A surface that sets oily side chains among charged ones poses a chemical problem: a binder must cover the former without stranding the latter away from water or a partner. Such a site lies on UPF0235 protein DIC20_05190, from unclassified Candidatus Dependentiae, approached here by an antibody Fv. Every structure, and every verdict on whether binding rises, falls or holds, is computed rather than measured.

Target (possibly one domain of the protein): MFLIIDVKVMPQSGRQSFQLDKNGQLKCYLTSAPEKGKANQELIKFVAKILKIPQHHIELVSGQTTRLKKLKIFTKLTYEQFLKLVLELIIH

Starting antibody: VH: EVQLVESGGGLVQPGGSLRLSCATSGFTISSYWMSWVRQAPGKGLVWIGEVKPGDGSTNYTPSLKDQFTISRDNAKNTLYLQMNSLRAEDTAVYYCTRNLQLLDADIALGAAYWGQGTLVTVSS VL: DIQMTQSPSSLSASVGDRVTITCRASQDVDSWLNWYQQKPGKAPKLLIYYANKLHSGVPSRFSGSGSGTDFTFTISSLQPEDIATYYCQQINGPPLTFGQGTKLEIK

Modelled complex:
Amino acid sequence: MFLIIDVKVMPQSGRQSFQLDKNGQLKCYLTSAPEKGKANQELIKFVAKILKIPQHHIELVSGQTTRLKKLKIFTKLTYEQFLKLVLELIIH
Amino acid sequence: EVQLVESGGGLVQPGGSLRLSCATSGFTISSYWMSWVRQAPGKGLVWIGEVKPGDGSTNYTPSLKDQFTISRDNAKNTLYLQMNSLRAEDTAVYYCTRNLQLLDADIALGAAYWGQGTLVTVSS
Amino acid sequence: DIQMTQSPSSLSASVGDRVTITCRASQDVDSWLNWYQQKPGKAPKLLIYYANKLHSGVPSRFSGSGSGTDFTFTISSLQPEDIATYYCQQINGPPLTFGQGTKLEIK
């Protein structure tokens, strides 16, 4: 069982966080430089830590070199449960 | 009851091919992460690769990926290991395992189930 | 590839001794580290998962600790039936590598 997640990555942020914008776009703020590969690795590690799953359960299926990424996540979570977890880690 | 039974091992000549089977019962094979692990006589455990739940995609130890192919038949509840271009260093006991399952925080995440293994001997 | 290095390679101890085996990962594996026991002629048996959680039915004398790169497996009071080879395995990223093993013997 797996989820497909669309996320827009925002590199060079002061801290790691998720936000859902008014249009329903999920954004992930990361601390890495915008170099490709570094942000991808940070995204996977951050999601894995929130969900308490190994990194190899998360695959980047599109967006290797673009800000809009598609993740495949091997998890029992529904999309709604996933959103609840990642958005609850946002400090405002 | 979860059971895993490997079969298909035996004596094979260098350069030969062999397909191992892992017959499973007590669970739906497509719902679980499953792996092959081998152990040469007197040596340690070597992870060969895995098949993922759902779509059946695979990961392999990079040095073995050109030689080995993991597949499954959901209707027969059977996992396979196709081994090609075998060499003496491939002599080992081959285990199938049921690994990490559709994760929850409290699920056992290691290889909790192992078959008894099947011996492959590569010798002229 | 993540390399897993166990220490020591072999160990002799007396019944009742505290036994410690270490495992070092070449890169951060968080707590995605398992410990297995293998007796001669048998398949490995999972003892500990997620660095420190006991698998069902495993005696409480077995324990694990650590995170990141440095992990420890402990038998608090060695019993005769604990003669085995012990393996760590990281499961954070493929290949899901094992340590080379630690052979434990009774003096």

HC and LC mark heavy- and light-chain residues, numbered sequentially along each chain; unmarked residues are the target's. Each mutant is built on the running best, initially the starting antibody, and compared with it.

Could you say whether HC Leu103 to Arg with LC Trp32 to Phe is likely to hurt the interaction? HC Leu103, in CDR-H3, grazes Lys76, while LC Trp32, in CDR-L1, rests on Lys52, Ile53 and Pro54.

Result: Yes, it likely hurts. The phenylalanine keeps the same neighbours, and the arginine finds no lasting partner. A positive charge near Lys76 may be unwelcome, but neither mutation is tested alone.

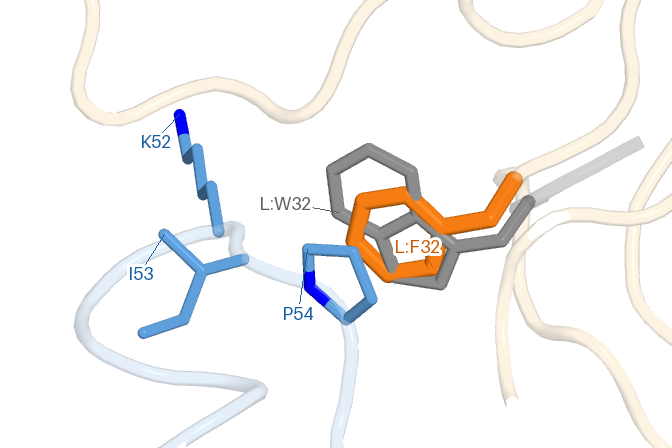
LC Trp32 to Phe beside Lys52, Ile53 and Pro54, with the old side chain gray, the new one orange and target residues blue. Dashes in these pictures mark polar contacts in a single prediction; only those that persist from model to model count as bonds in the text.

In what direction, if any, would HC Trp33 to Gln, HC Leu102 to Val and LC Asp30 to Glu move binding? HC Trp33, in CDR-H1, lies against His56, His57 and Phe74. HC Leu102 has no regular partner, and LC Asp30 forms a salt bridge with Lys49.

Result: Sharply downward, by prediction, with no reliable docking. Removing a broad aromatic face from that cluster of rings is a plausible cause, though the other mutations may contribute.

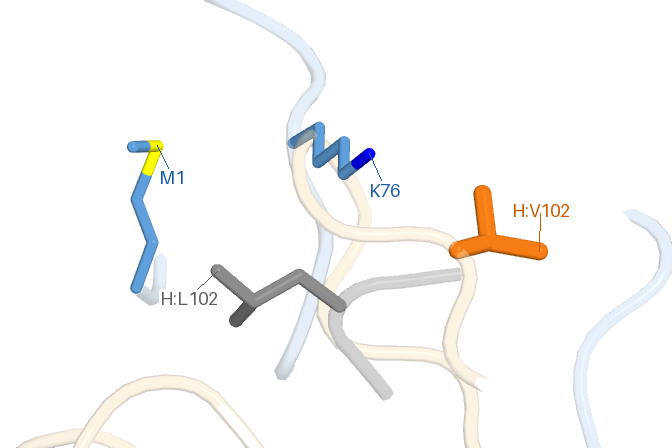
HC Leu102 to Val, overlaid on the earlier pose, with Met1 and Lys76.

Is binding lost with HC Glu50 to Gly, HC Leu100 to Glu and HC Asp104 to Tyr? HC Glu50 brushes His56, HC Leu100 has no steady hold on the target, and HC Asp104 skims Lys76.

Result: Yes, predicted binding declines. The antibody shifts, and none of the new residues settles against the target. Such faint original contacts explain little; the mutations may disturb the loops themselves.

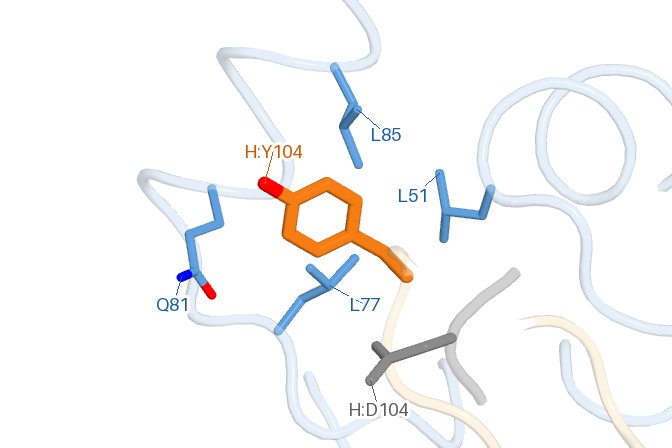
HC Asp104 to Tyr, with the old binder overlaid on the new pose, near Leu51, Leu77, Gln81 and Leu85.

Are HC Ile107 to Val, LC Trp32 to Met and LC Asn92 to Asp likely to hurt? HC Ile107 makes no lasting contact, and LC Trp32 covers Lys52 through Pro54. LC Asn92, in CDR-L3, leans on Gln55 and hydrogen-bonds with the backbone of Gln55 and His56.

Result: No, they should actually help, and all three enter the running best. The aspartate keeps those bonds and adds hydrogen bonding to Gln55 and His56. The methionine covers the same patch, the valine grazes Lys52 and Ile53, and LC Tyr50 and LC Ile91 now pack on Lys52 and Pro54, respectively. The richer bonding may explain the gain, but credit cannot be separated.

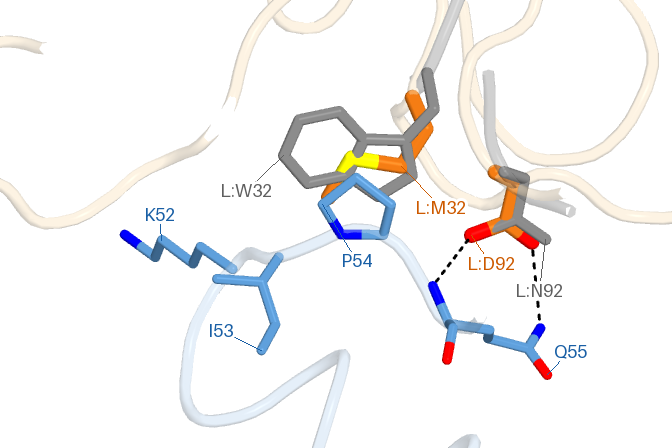
LC Asn92 to Asp and LC Trp32 to Met, with Lys52, Ile53, Pro54 and Gln55.

Which way would HC Leu103 to Tyr with LC Leu96 to Phe move binding? The backbone of HC Leu103 now hydrogen-bonds to Lys76, and LC Leu96 sits against His56.

Result: Steeply downward in the model, which finds no convincing placement. Both mutations swap leucine for a larger, rigid ring, so crowding at either site is possible.

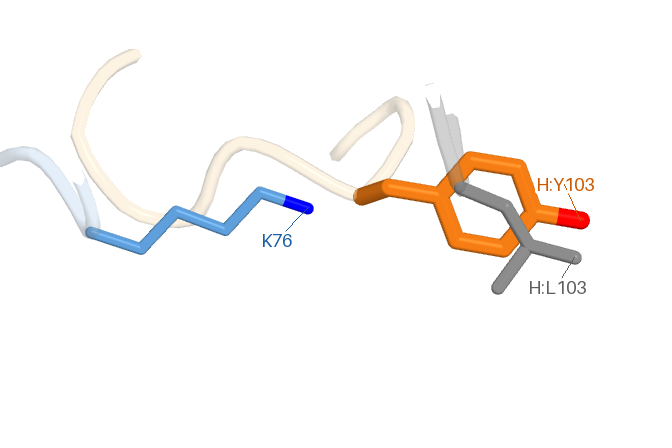
HC Leu103 to Tyr, overlaid on the earlier pose, with Lys76.

Is binding lost with LC Met32 to Trp and LC Pro94 to Gly? The methionine lies along Lys52, Ile53 and Pro54, and the proline presses on His56.

Result: No, a gain is predicted, and both are carried forward. The restored tryptophan covers Ile53 and Pro54, while the glycine scarcely reaches His56. The HC Ala108 backbone bonds to His57 and LC Asp28 packs against Lys45, although the added packing by LC Tyr50 and LC Ile91 disappears, as does the added LC Asp92 bond to His56. Glycine may let CDR-L3 relax, or tryptophan's broad face may simply fit better.

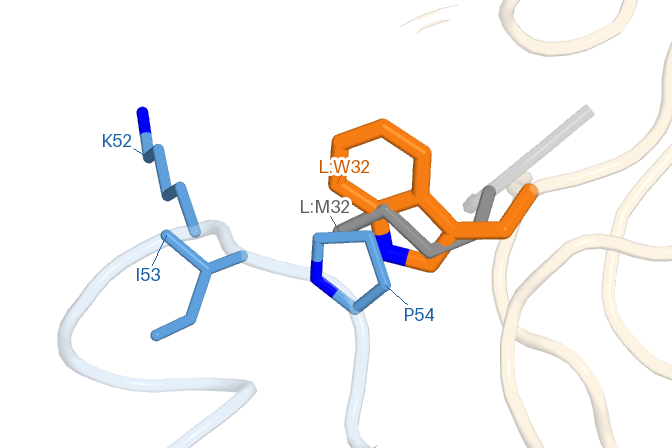
LC Met32 to Trp beside Lys52, Ile53 and Pro54.

Would HC Asp55 to Gln, LC Asp92 to Ile and LC Leu96 to Tyr hurt the interaction? HC Asp55, in CDR-H2, touches Phe2 and pairs with Lys72. LC Asp92 grips Gln55 and His56, and LC Leu96 meets His56.

Result: Yes, they likely hurt badly, leaving no dependable docking. Isoleucine's side chain cannot hydrogen-bond, glutamine lacks the charge, and tyrosine adds bulk; any of these could matter.

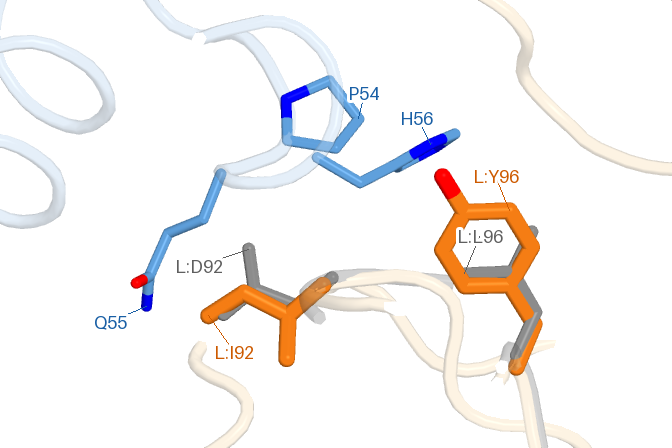
LC Asp92 to Ile and LC Leu96 to Tyr, overlaid on the earlier pose, with Pro54, Gln55 and His56.

Where would HC Asn59 to Lys, HC Asp106 to Val and LC Asp92 to Lys take binding? HC Asn59 brushes His56 and Glu59, HC Asp106 packs and forms a salt bridge with Lys76, and LC Asp92 bonds to Gln55 and His56.

Result: Far downward, by prediction, and the complex cannot be placed with confidence. Trading acids away and adding lysines probably suits this lysine-rich surface poorly.

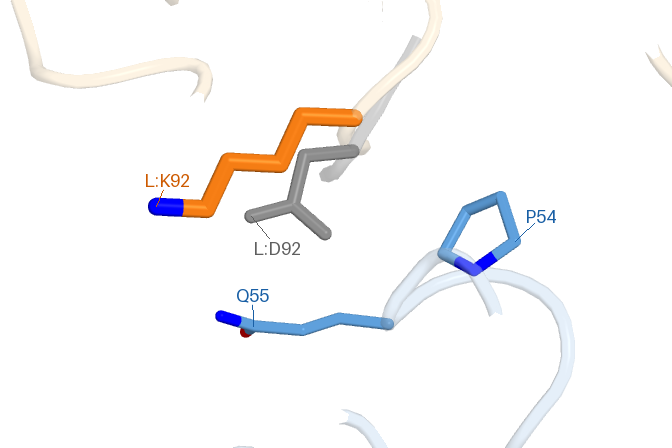
LC Asp92 to Lys, with Pro54 and Gln55.

Is binding lost with HC Val107 to Met and LC Leu96 to Tyr? The valine now rests on Pro54, and the leucine on His56.

Result: Yes, predicted binding declines steeply. The methionine packs on Ile53 and the tyrosine stays on His56. HC Asn59 gains a hold on His56 and LC Trp32 on Lys52, but His56 loses its packing with HC Trp33 and its bond to the LC Ile91 backbone, and the Lys76 salt bridge breaks. The larger side chains seem to displace useful neighbours.

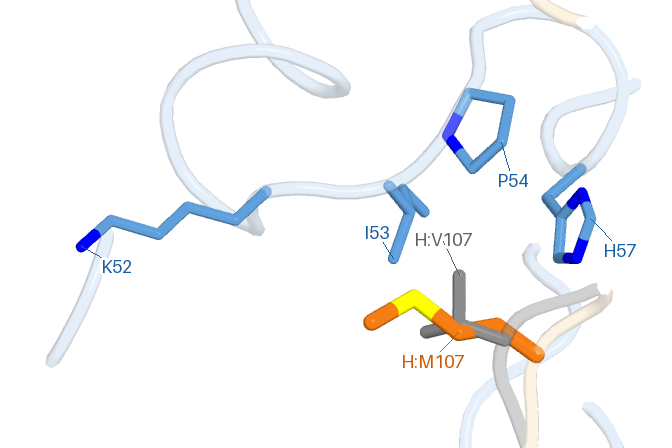
HC Val107 to Met among Lys52, Ile53, Pro54 and His57.

Is LC Ile91 to Gln with LC Asp92 to Ser likely to hurt? The LC Ile91 backbone hydrogen-bonds to His56, while LC Asp92 engages Gln55 and His56 and also packs on Gln55.

Result: Yes, it likely hurts a great deal. The glutamine only skims Pro54 and His56, and the serine keeps just the backbone-to-backbone bonds. Those bonds alone appear insufficient to anchor this loop.

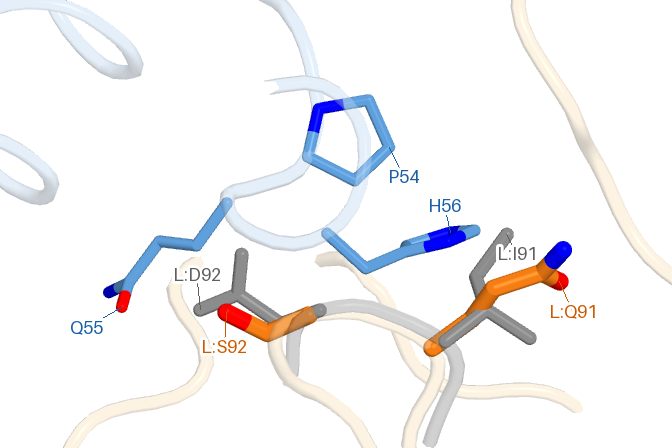
LC Asp92 to Ser and LC Ile91 to Gln, with Pro54, Gln55 and His56.

In what direction would HC Asn59 to Arg, LC Ile91 to Arg and LC Asp92 to Trp move binding? HC Asn59 lightly touches His56 and Glu59, and the two LC residues hydrogen-bond along Gln55 and His56.

Result: Strongly downward in the calculation, with no trustworthy arrangement. Extra bulk and positive charge converge around His56, where there may be little room for either.

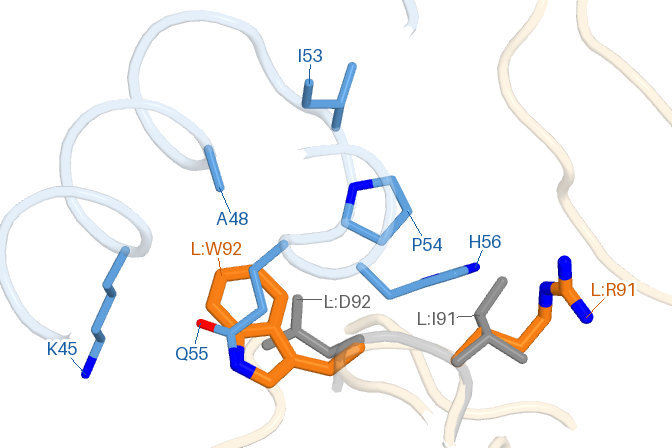
LC Asp92 to Trp and LC Ile91 to Arg, with Lys45, Ala48, Ile53, Pro54, Gln55 and His56.

Is binding lost with LC Asp92 to Glu and LC Gly93 to Pro? The aspartate holds Gln55 and His56; the glycine has no regular partner.

Result: Yes, a large decline is predicted. The glutamate preserves the aspartate's contacts, the proline brushes Gln55 and His56, and HC Pro53 reaches Met1. However, the Lys76 salt bridge, the HC Ala108 bond to His57 and the LC Asp28 packing on Lys45 vanish. A longer acid or a stiffer loop might tilt the antibody; the local contacts do not explain the drop.

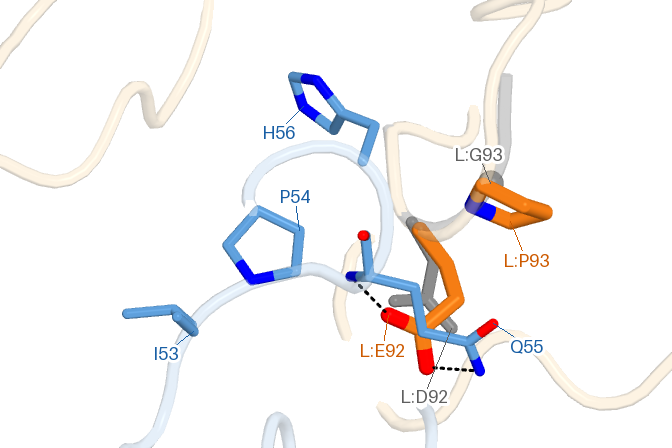
LC Asp92 to Glu and LC Gly93 to Pro, with Ile53, Pro54, Gln55 and His56.

Could you say whether HC Asp55 to Ser, HC Val107 to Thr and LC Gly93 to Ser would hurt? HC Asp55 contacts Phe2 and pairs with Lys72, HC Val107 sits on Pro54, and LC Gly93 lacks a steady contact.

Result: No, the interaction probably stays about the same, and the running best stands. HC Ser55 only grazes Lys72, the valine-shaped threonine keeps Pro54, and LC Ser93 packs on Gln55. The Lys72 salt bridge is either dispensable or offset by the other mutations.

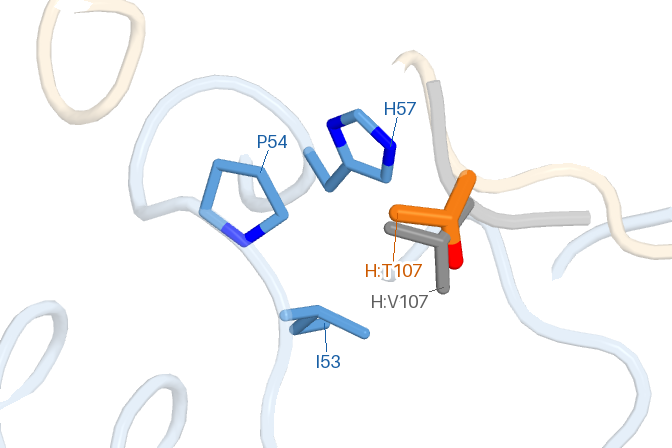
HC Val107 to Thr beside Ile53, Pro54 and His57.

Which way would HC Leu103 to Gly with HC Asp104 to Ile move binding? The leucine now has no lasting partner, and the aspartate just reaches Lys76.

Result: Upward, by prediction, and both join the running best. The glycine makes no steady contact, but the isoleucine packs on Leu77. HC Ala105 also meets Leu77 and bonds backbone to backbone with Lys76, while LC Trp32 regains Lys52 and LC Asp28 stops packing on Lys45. Plausibly, glycine lets the loop bend while isoleucine supplies an oily partner for Leu77.

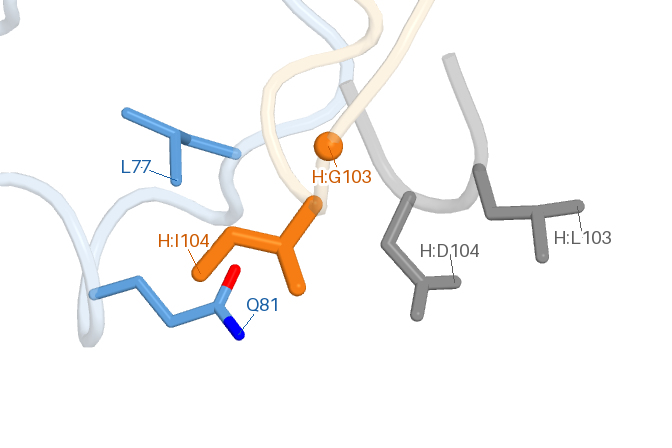
HC Asp104 to Ile and HC Leu103 to Gly, with the old binder overlaid on the new pose, near Leu77 and Gln81.

Is binding lost with HC Lys52 to Ala and HC Ala108 to Thr? HC Lys52, in CDR-H2, forms a salt bridge with Glu59 and lies against Phe74. HC Ala108 skims Pro54 and His57.

Result: Yes, predicted binding falls sharply. The new alanine still touches Phe74 but cannot pair with Glu59, and the threonine merely brushes His57. HC Ser57 gains a bond to Lys72, while HC Ala105 loses its backbone bond with Lys76. The missing charge pair is a likely cause, though threonine may also unsettle CDR-H3.

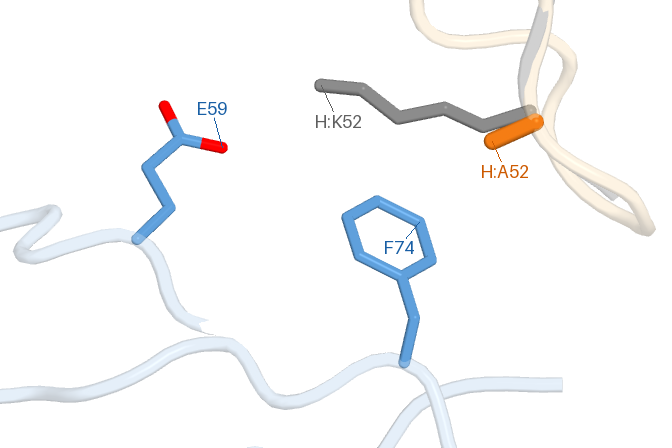
HC Lys52 to Ala, with Glu59 and Phe74.

The overall best carries HC Leu103 to Gly, HC Asp104 to Ile, HC Ile107 to Val, LC Asn92 to Asp and LC Pro94 to Gly. It is predicted to bind far better than the start, with a confidently modelled interface.

Its sequence: VH: EVQLVESGGGLVQPGGSLRLSCATSGFTISSYWMSWVRQAPGKGLVWIGEVKPGDGSTNYTPSLKDQFTISRDNAKNTLYLQMNSLRAEDTAVYYCTRNLQLGIADVALGAAYWGQGTLVTVSS VL: DIQMTQSPSSLSASVGDRVTITCRASQDVDSWLNWYQQKPGKAPKLLIYYANKLHSGVPSRFSGSGSGTDFTFTISSLQPEDIATYYCQQIDGGPLTFGQGTKLEIK

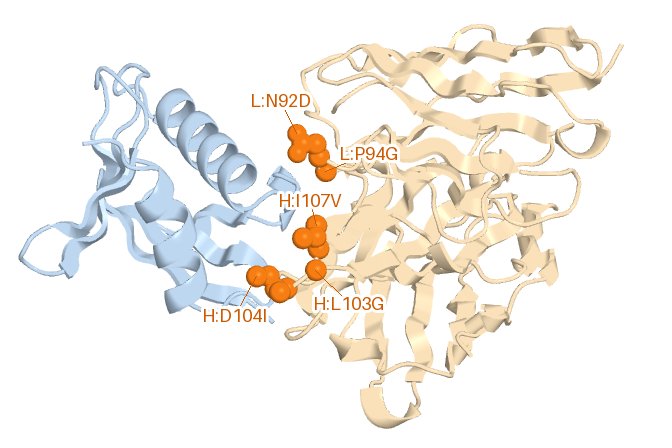
The whole final complex, with the target pale blue, the binder pale orange and side chains that differ from the start as orange spheres.

What does this target want? The predictions favor hydrogen bonding to Gln55 and His56 from the LC Ile91 backbone and a short acid at LC 92, with leucine at LC 96 against His56. They favor broad nonpolar faces on either side: LC Trp32 over Lys52 through Pro54, and HC Trp33 on His57 and Phe74. In CDR-H3, they favor glycine at HC 103, oily HC Ile104 and HC Ala105 against Leu77, and a compact side chain at HC 107 near Ile53. The favored design also matches charges, pairing HC Lys52 with Glu59, HC Asp106 with Lys76, LC Asp28 with Lys45 and, perhaps less critically, HC Asp55 with Lys72.

Since every mutant combines mutations, single-position lessons remain inferences. Within that limit, the predictions argue against aromatic rings at LC 96, replacing LC Asp92, stripping away HC Trp33 or HC Lys52, and adding bulk or positive charge around His56 and Lys76.